Fitting a minibinder to a bacterial acetyltransferase

A surface that mixes oily and charged side chains poses an awkward problem. A binder has to shield the hydrocarbon from water without stranding the charges next to it. This was the situation on a largely helical face of a GCN5-related N-acetyltransferase from Bacillaceae, the target for a 94-residue minibinder. Structures and outcomes here all came from computer predictions, with nothing measured at the bench.

The target, possibly a single domain of the protein: MHIRHVEKPGTLDEINGITNLMMERIHTLSTDTSEITMHKTVSQALTPGTRSDFFIAVNSEGTIIGAIFLNRNIGLDHGGEYIWLNELYVRKDHRKQGIARKMLMAVVHWAENEGYKAIELETGMNNEATKKLYNSLGFYDVISKRYSRALC

The starting binder: MKKHLQYLGKNENGKPLMAATEEWLREQIKAFADGEEDEEEIEEMVKALLEKISDDYPMKKEDGEEYIAITTKQQMELLDKAEEVVEEYKAKKQ

In silico complex, binder last:
């Protein structure tokens, strides 16, 4: 198993594999995002020149078994660029093998070497396992409220 | 004790340092052990990990707390070593 930062635009196999993985995640959350929409969005995120990136975990058979989706943002209060970690998912049958930890550390190391000011994320969950994971790797929690308004 | 890393500041090269305790190492072992092992088995693996790293990661002691100071790269290396210790233990158990 190895972790890889996907080079844009990504191969068709990479885009298909990430889409397949994200569709597993969607089914566990009971949302309505279609596979066609997910594939289009993954492909959009990998367009050269975008500020989004994927890190993927690939097993010995070449199967994508985990992914991190992130965005690079400018933070005025940070005084520079920082990473927003949008998604982290490990295939259900590959959990409890330290894959999430390895992907997270690859992102942290890359971001540190690239000079980003911070890595931030939001977990809206009562999910103690996710909180424990991030705290274990040196993240600290910040309590705030998120407000949302639909435009479409 | 402390199960998560504590920030210590930056080293001479400007790289962040984190304090990692034995409890943190135990948590990494548990993450690779898949939850099938009992407490005695986990402690055996933690001892094996501590022995494996003792020469390269000397323990410091401050305010009654023992820890190692690690960079991000060293944190990645320790995760690999924890995984290795767990795999070696499982191989012996078979």

In the starting model, the binder's third helix crossed the target's Met105 and His109 and paired acidic side chains with Lys102. Its first helix lay against target Arg101, Gln97 and Gly98, with binder Trp24 hydrogen bonding to the backbone of Ser136. A loop near the binder's N-terminus reached target Asn135, Leu137 and Gly138. Each trial edited the best design so far, called the parent, and was compared with it.

Trial 1 combined L5E, F32Y and E83W, and predicted affinity was lower. In the parent, binder Leu5 rested on target Leu137 and Gly138, Phe32 lay against Gln97 and Gly98, and Glu83 formed a salt bridge with Lys102. The variant could not be placed reliably, but putting a charge beside a leucine and removing a lysine's partner were both plausible costs.

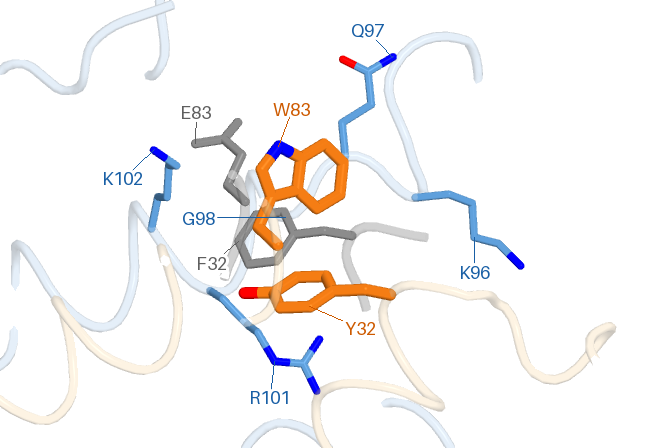
F32Y and E83W near target Gln97, Gly98 and Lys102, with old side chains in gray, new ones in orange and target residues in blue. The close-ups each come from a single predicted structure, whose polar contacts are dashed; some don't hold up in repeat predictions, and the text doesn't count them.

Trial 2 made E27Y, Q28E, A31V and F32M in the first helix, and the modelled interaction became much weaker. Binder Gln28 had hydrogen bonded to target Arg101, with Ala31 tucked against the same arginine and Glu27 grazing it. Glutamate might seem a natural partner there, but valine may have crowded the spot, and methionine gave up the flat ring of Phe32. The new arrangement was too uncertain to tell.

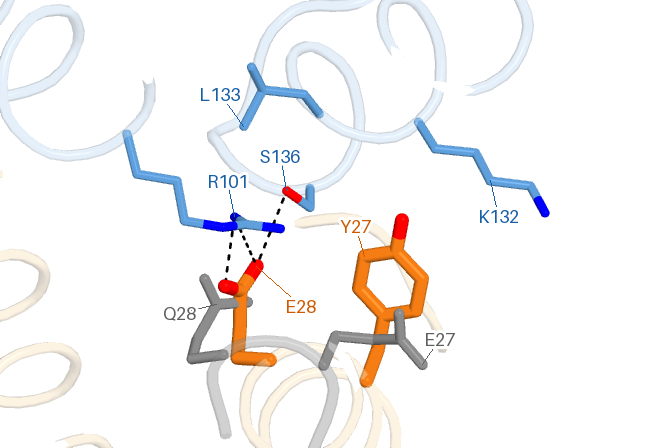
Q28E and E27Y with target Arg101, Lys132 and Ser136.

With H4L, D34Q and K73Y in trial 3, predicted affinity was essentially unchanged. The binder's loop residue 4 traded target Asn135 for Ser136, Gln34 only brushed Lys96 and Gln97, and Tyr73 leaned on His109 more fully than the lysine had. These adjustments brought no net gain, and the starting design remained the parent.

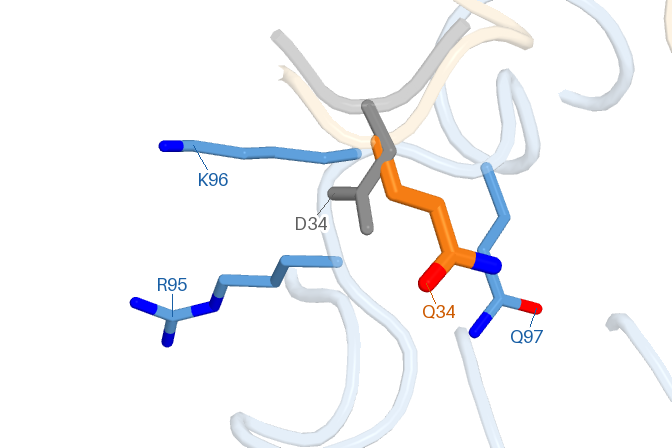
D34Q beside target Arg95, Lys96 and Gln97.

Trial 4 paired H4V with Q75I, and the modelled interaction got much stronger. Binder Val4 touched both Asn135 and Ser136 of the target, where histidine had rested on Asn135. In the third helix, Ile75 took over the glutamine's contact with target Met105, while Thr72 added packing against Glu112. Replacing a polar amide with hydrocarbon probably suited the methionine, though the valine may have shared the credit. Both edits were carried forward.

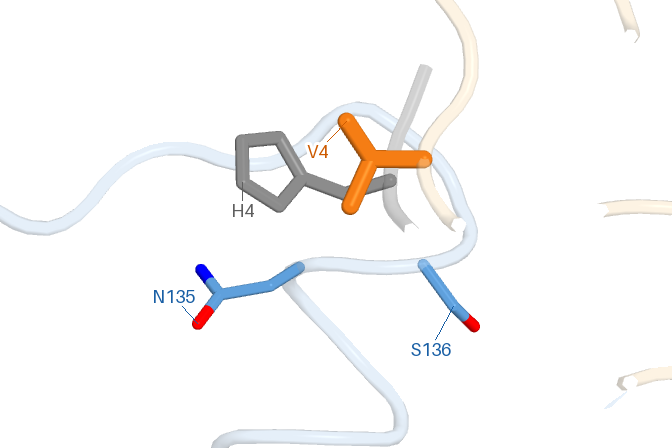
H4V next to target Asn135 and Ser136.

Trial 5 tested L5M, T72S, L79N and D80T, which lowered predicted affinity sharply. The parent's Thr72 had nestled against target Val108 and His109 while hydrogen bonding to Glu112, Leu79 had covered Arg101 and Met105, and Asp80 had paired with Lys102. No dependable model emerged. The edits removed a methyl group, a greasy side chain and a charge from one helix, so several losses may have added up.

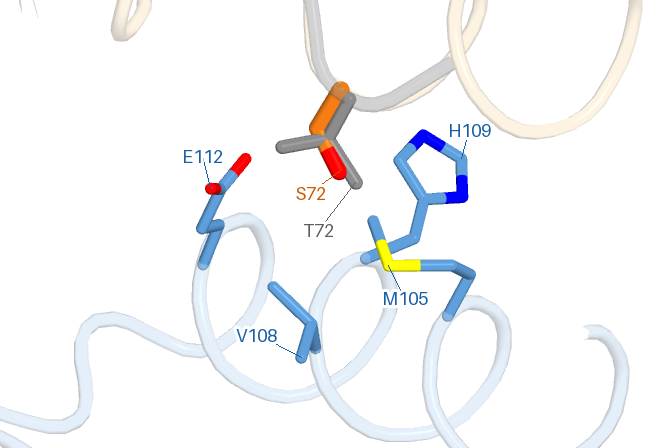
T72S, overlaid on the parent's pose, with target Val108, His109 and Glu112.

After F32N, L79K and E83P in trial 6, the modelled interaction was far weaker. Binder Phe32 had been touching target Gln97, Gly98 and Lys102, and asparagine offered much less surface. Lysine at 79 would bring a positive charge near target Arg101, while proline at 83 would remove a salt bridge and strain the helix. These remained inferences, since the binder's position was unresolved.

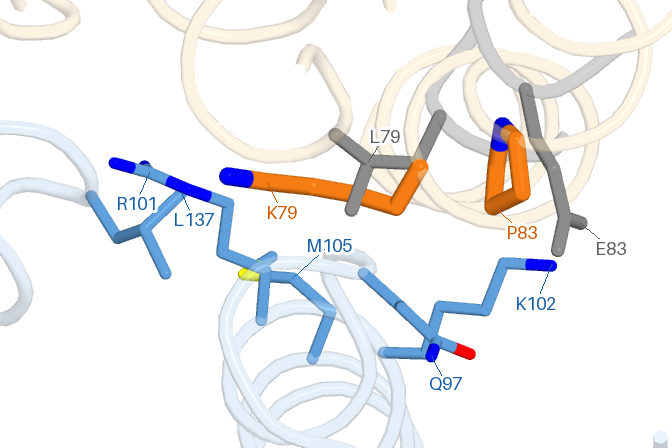
L79K and E83P, superimposed on the parent's pose, near target Arg101, Lys102 and Met105.

Trial 7 introduced E36D and I75M, and predicted affinity fell. The binder's loop residue 36 had no lasting contact with the target in either form. Met75 still met target Met105, but binder Val4 left Asn135 and Ser136, and Glu27 lost a salt bridge with Lys132. The stiffer, branched isoleucine may have seated the binder better than flexible methionine did.

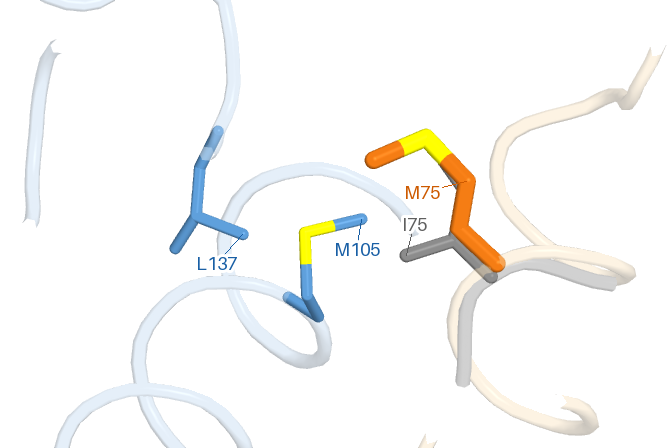
I75M with target Met105 and Leu137.

L5V and D80Y made up trial 8, and the modelled interaction weakened. Binder Val5 gave up packing on target Leu137 and formed a backbone hydrogen bond to Asn135. Tyr80 lay on Met105, in place of the aspartate's salt bridge to Lys102. The whole binder shifted, gaining contacts such as its Tyr7 on target Tyr140, while its Lys15 and Pro16 parted from Asn113 and Glu112. The new contacts apparently did not repay the old ones.

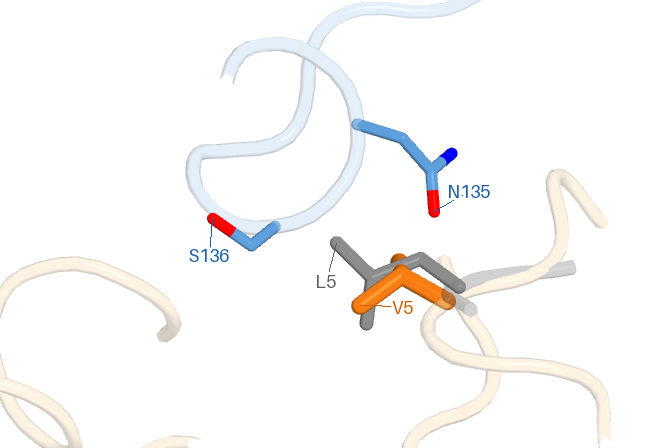
L5V near target Asn135 and Ser136, with the parent laid onto the variant's pose.

Trial 9 brought L5F, M18R and E83D, and predicted affinity was higher. Binder Phe5 spread across target Leu137 and Gly138, where the parent's leucine had reached only Leu137. Asp83 kept the salt bridge to target Lys102 and also nestled against it, while Arg18 skimmed Gly138 as methionine had. The broader ring and shorter acid were the likeliest contributors, and the gain came despite binder Glu27 losing its bridge to Lys132. This variant became the parent.

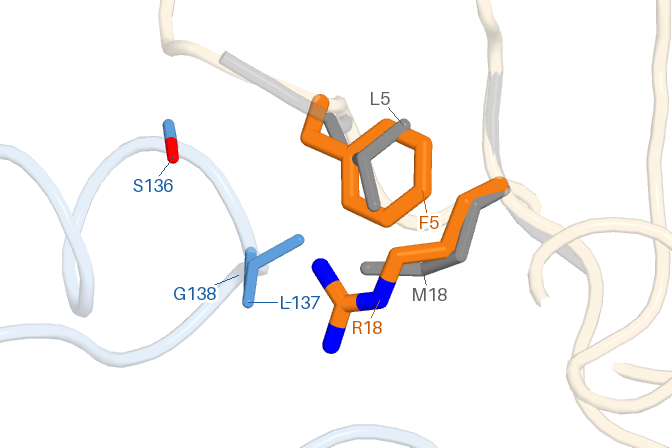
L5F and M18R beside target Ser136, Leu137 and Gly138.

In trial 10, D34E, K47E, Q74E and L79F made the modelled interaction stronger. Binder Phe79 retained the leucine's contacts with target Arg101 and Met105 and extended to Lys102 and Leu137. An aromatic ring suits such a place, since it can lie against both oily residues and the carbon stems of basic ones. The longer Glu34 settled against target Lys96, which aspartate had only grazed. Positions 47 and 74 made no persistent contact, although their added negative charge may have complemented the basic patch. All four edits were kept.

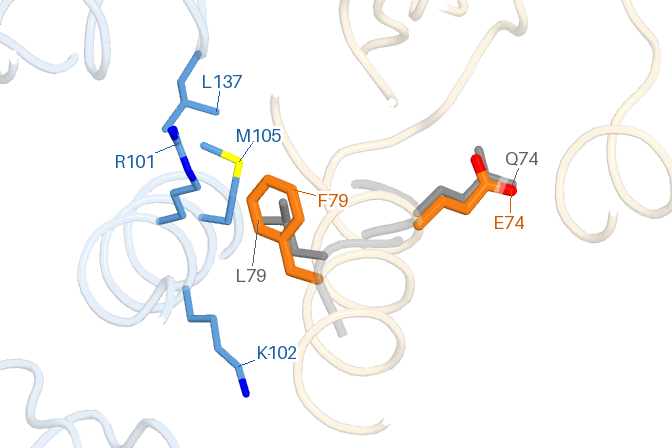
L79F and Q74E with target Arg101, Lys102, Met105 and Leu137.

Trial 11 tried F5W, R18S, E34D and M76V, and predicted affinity dropped steeply. Binder Trp5 covered target Leu137 and Gly138, whereas this parent's Phe5 lay only on Leu137, but the other edits all shortened side chains. Ser18 lost touch with Gly138, and Asp34 drew back from Lys96. Met76 had spanned target Met105, Ala106 and His109, and valine reached only Met105. That lost coverage, together with valine's poor fit in helices, may explain much of the decline.

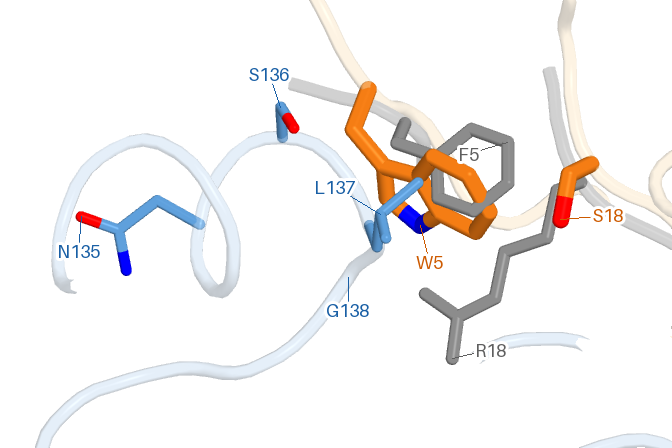
F5W and R18S near target Ser136, Leu137 and Gly138.

Trial 12 made P16D, E27R and K90T, giving a much weaker modelled interaction. Binder Pro16, on a strand, had rested against target Glu112, so aspartate risked repulsion. Arginine at 27 posed the same risk near target Lys132, while Lys90 had made only glancing contact with Gln97. Without a trustworthy model of the variant, neither charge conflict could be confirmed.

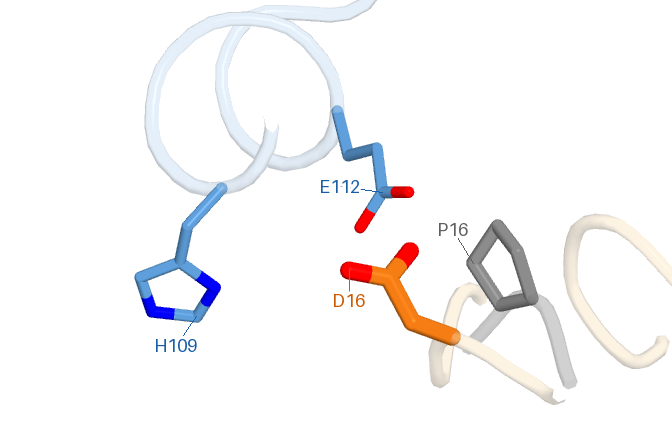
P16D, overlaid on the parent's pose, beside target His109 and Glu112.

Predicted affinity for trial 13, with E34Q, I75R and F79M, was far lower. Binder Ile75 and Phe79 had both covered target Met105, and the edits replaced one with a charge and the other with a flexible chain. Gln34 also removed the negative charge next to target Lys96. Disruption of the hydrophobic center was a reasonable explanation, although the predicted placement was unreliable.

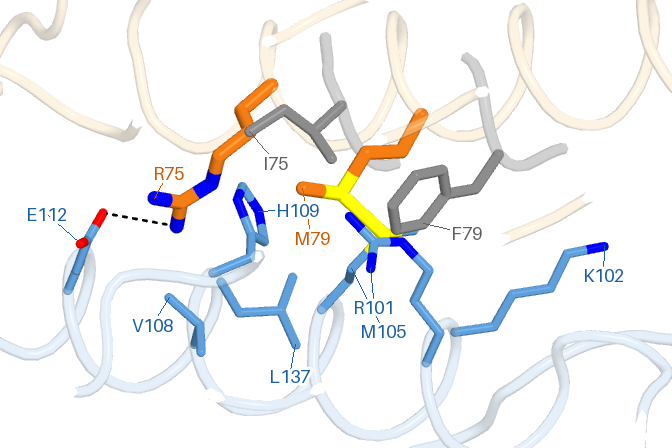
F79M and I75R with target Arg101, Lys102, Met105 and Leu137.

Trial 14 combined R18K, F32V, E34N and F79Y, and the modelled interaction weakened greatly. Binder Phe32 had lain across target Gly98, Arg101 and Lys102, a span that valine would struggle to cover. Tyr79 may have pushed a hydroxyl into the packing around Met105 and Leu137, and Asn34 lacked the glutamate's reach toward Lys96. No clear pose was available to separate these effects.

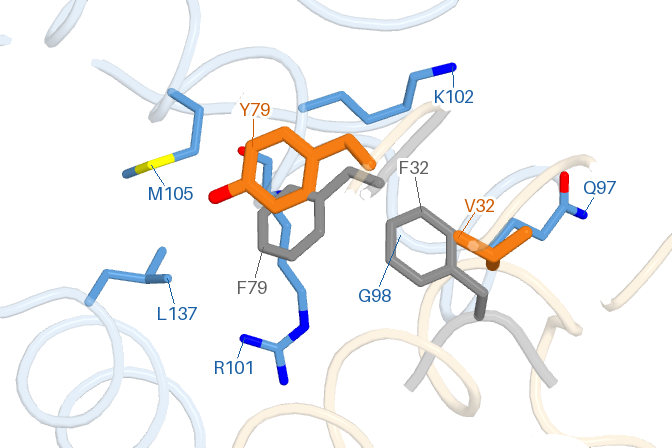
F79Y and F32V, superimposed on the parent's pose, near target Gly98, Arg101, Lys102 and Met105.

F32Y, M76T and K90Q followed in trial 15, with much lower predicted affinity. Tyrosine added a hydroxyl to the binder ring that had fitted against target Gly98, and threonine put a short polar group where Met76 had stretched from Met105 to His109. Either could have spoiled the fit, but the model was too uncertain to show how.

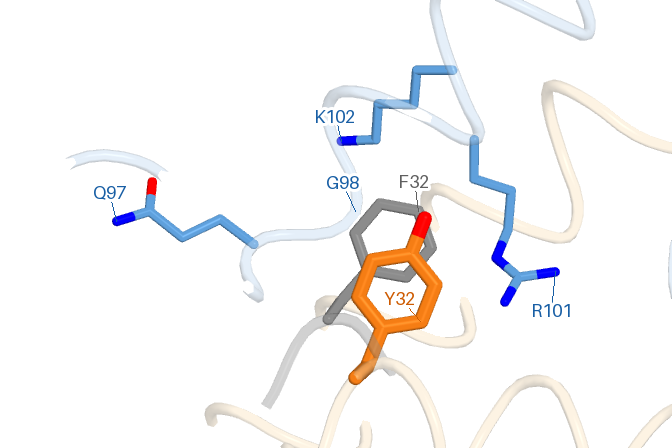
F32Y with target Gln97, Gly98, Arg101 and Lys102.

Trial 16 placed P16N and R18N in the binder's second strand, and the modelled interaction became far weaker. Pro16 had rested on target Glu112, and Arg18 had just reached Gly138. Those modest contacts did not readily explain so large a loss, and the variant found no convincing pose. Proline's rigidity may have helped shape this part of the binder.

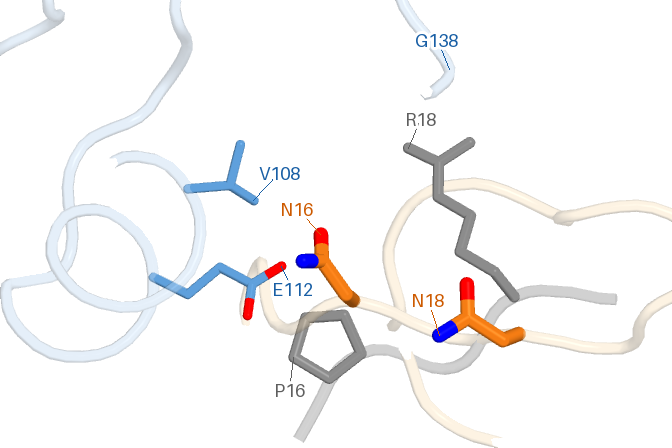
P16N and R18N, overlaid on the parent's pose, with target Val108, Glu112 and Gly138.

Trial 17 tested F5N, K15D and D83E, and predicted affinity went down. Binder Asn5 still touched target Leu137, though with a small polar group, and Asp15 lost the lysine's hydrogen bond to Asn113. Glu83 preserved the salt bridge to Lys102. New contacts from binder Phe32 to Gln97 and from Thr72 to Met105 evidently did not make up the difference.

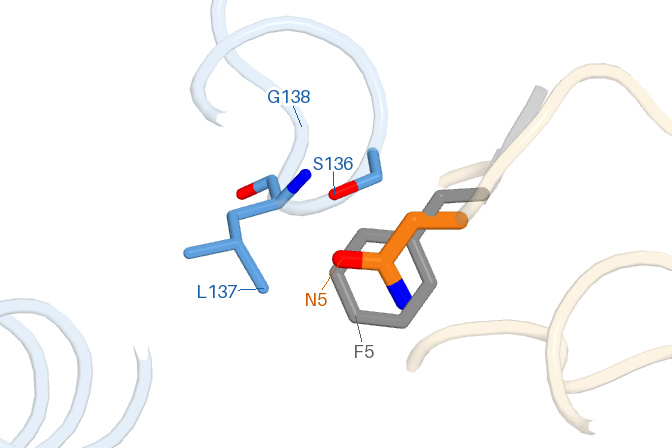
F5N beside target Ser136, Leu137 and Gly138.

The best design overall came from trial 10. It carried H4V, L5F, M18R, D34E, K47E, Q74E, Q75I, L79F and E83D, and had a confidently modelled interface and far higher predicted affinity than the start.

Its sequence: MKKVFQYLGKNENGKPLRAATEEWLREQIKAFAEGEEDEEEIEEMVEALLEKISDDYPMKKEDGEEYIAITTKEIMELFDKADEVVEEYKAKKQ

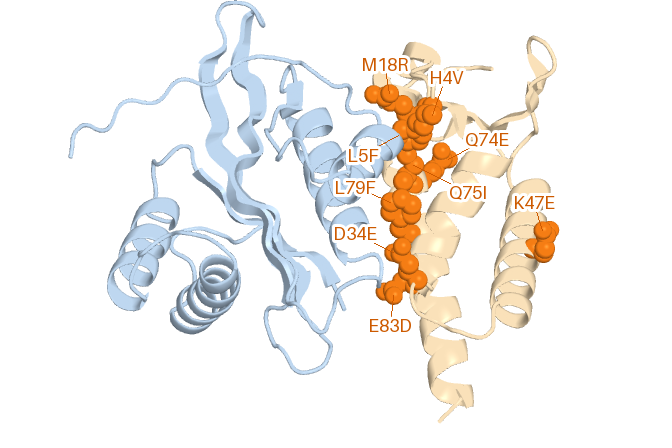
The final complex, with the target in pale blue, the binder in pale orange and side chains that differ from the start as orange spheres.

Because edits always came in groups, the preferences at individual positions remained inferences. The predictions favored a hydrophobic center over target Met105, built from binder Ile75, Met76 and Phe79, with phenylalanines also at 32 against Gly98 and at 5 against Leu137. Around that center they favored acids at binder positions 80 and 83 for target Lys102, and glutamate at 34 for Lys96. The best design also retained Pro16 against target Glu112 and the hydrogen bonds from binder Lys15 to Asn113, Trp24 to Ser136, Gln28 to Arg101 and Thr72 to Glu112.

The changes to avoid, by these predictions, were polar or shorter side chains in the hydrophobic center, replacements for Phe32 or Pro16, the loss of an acid beside target Lys102, and new charges facing like charges on the target.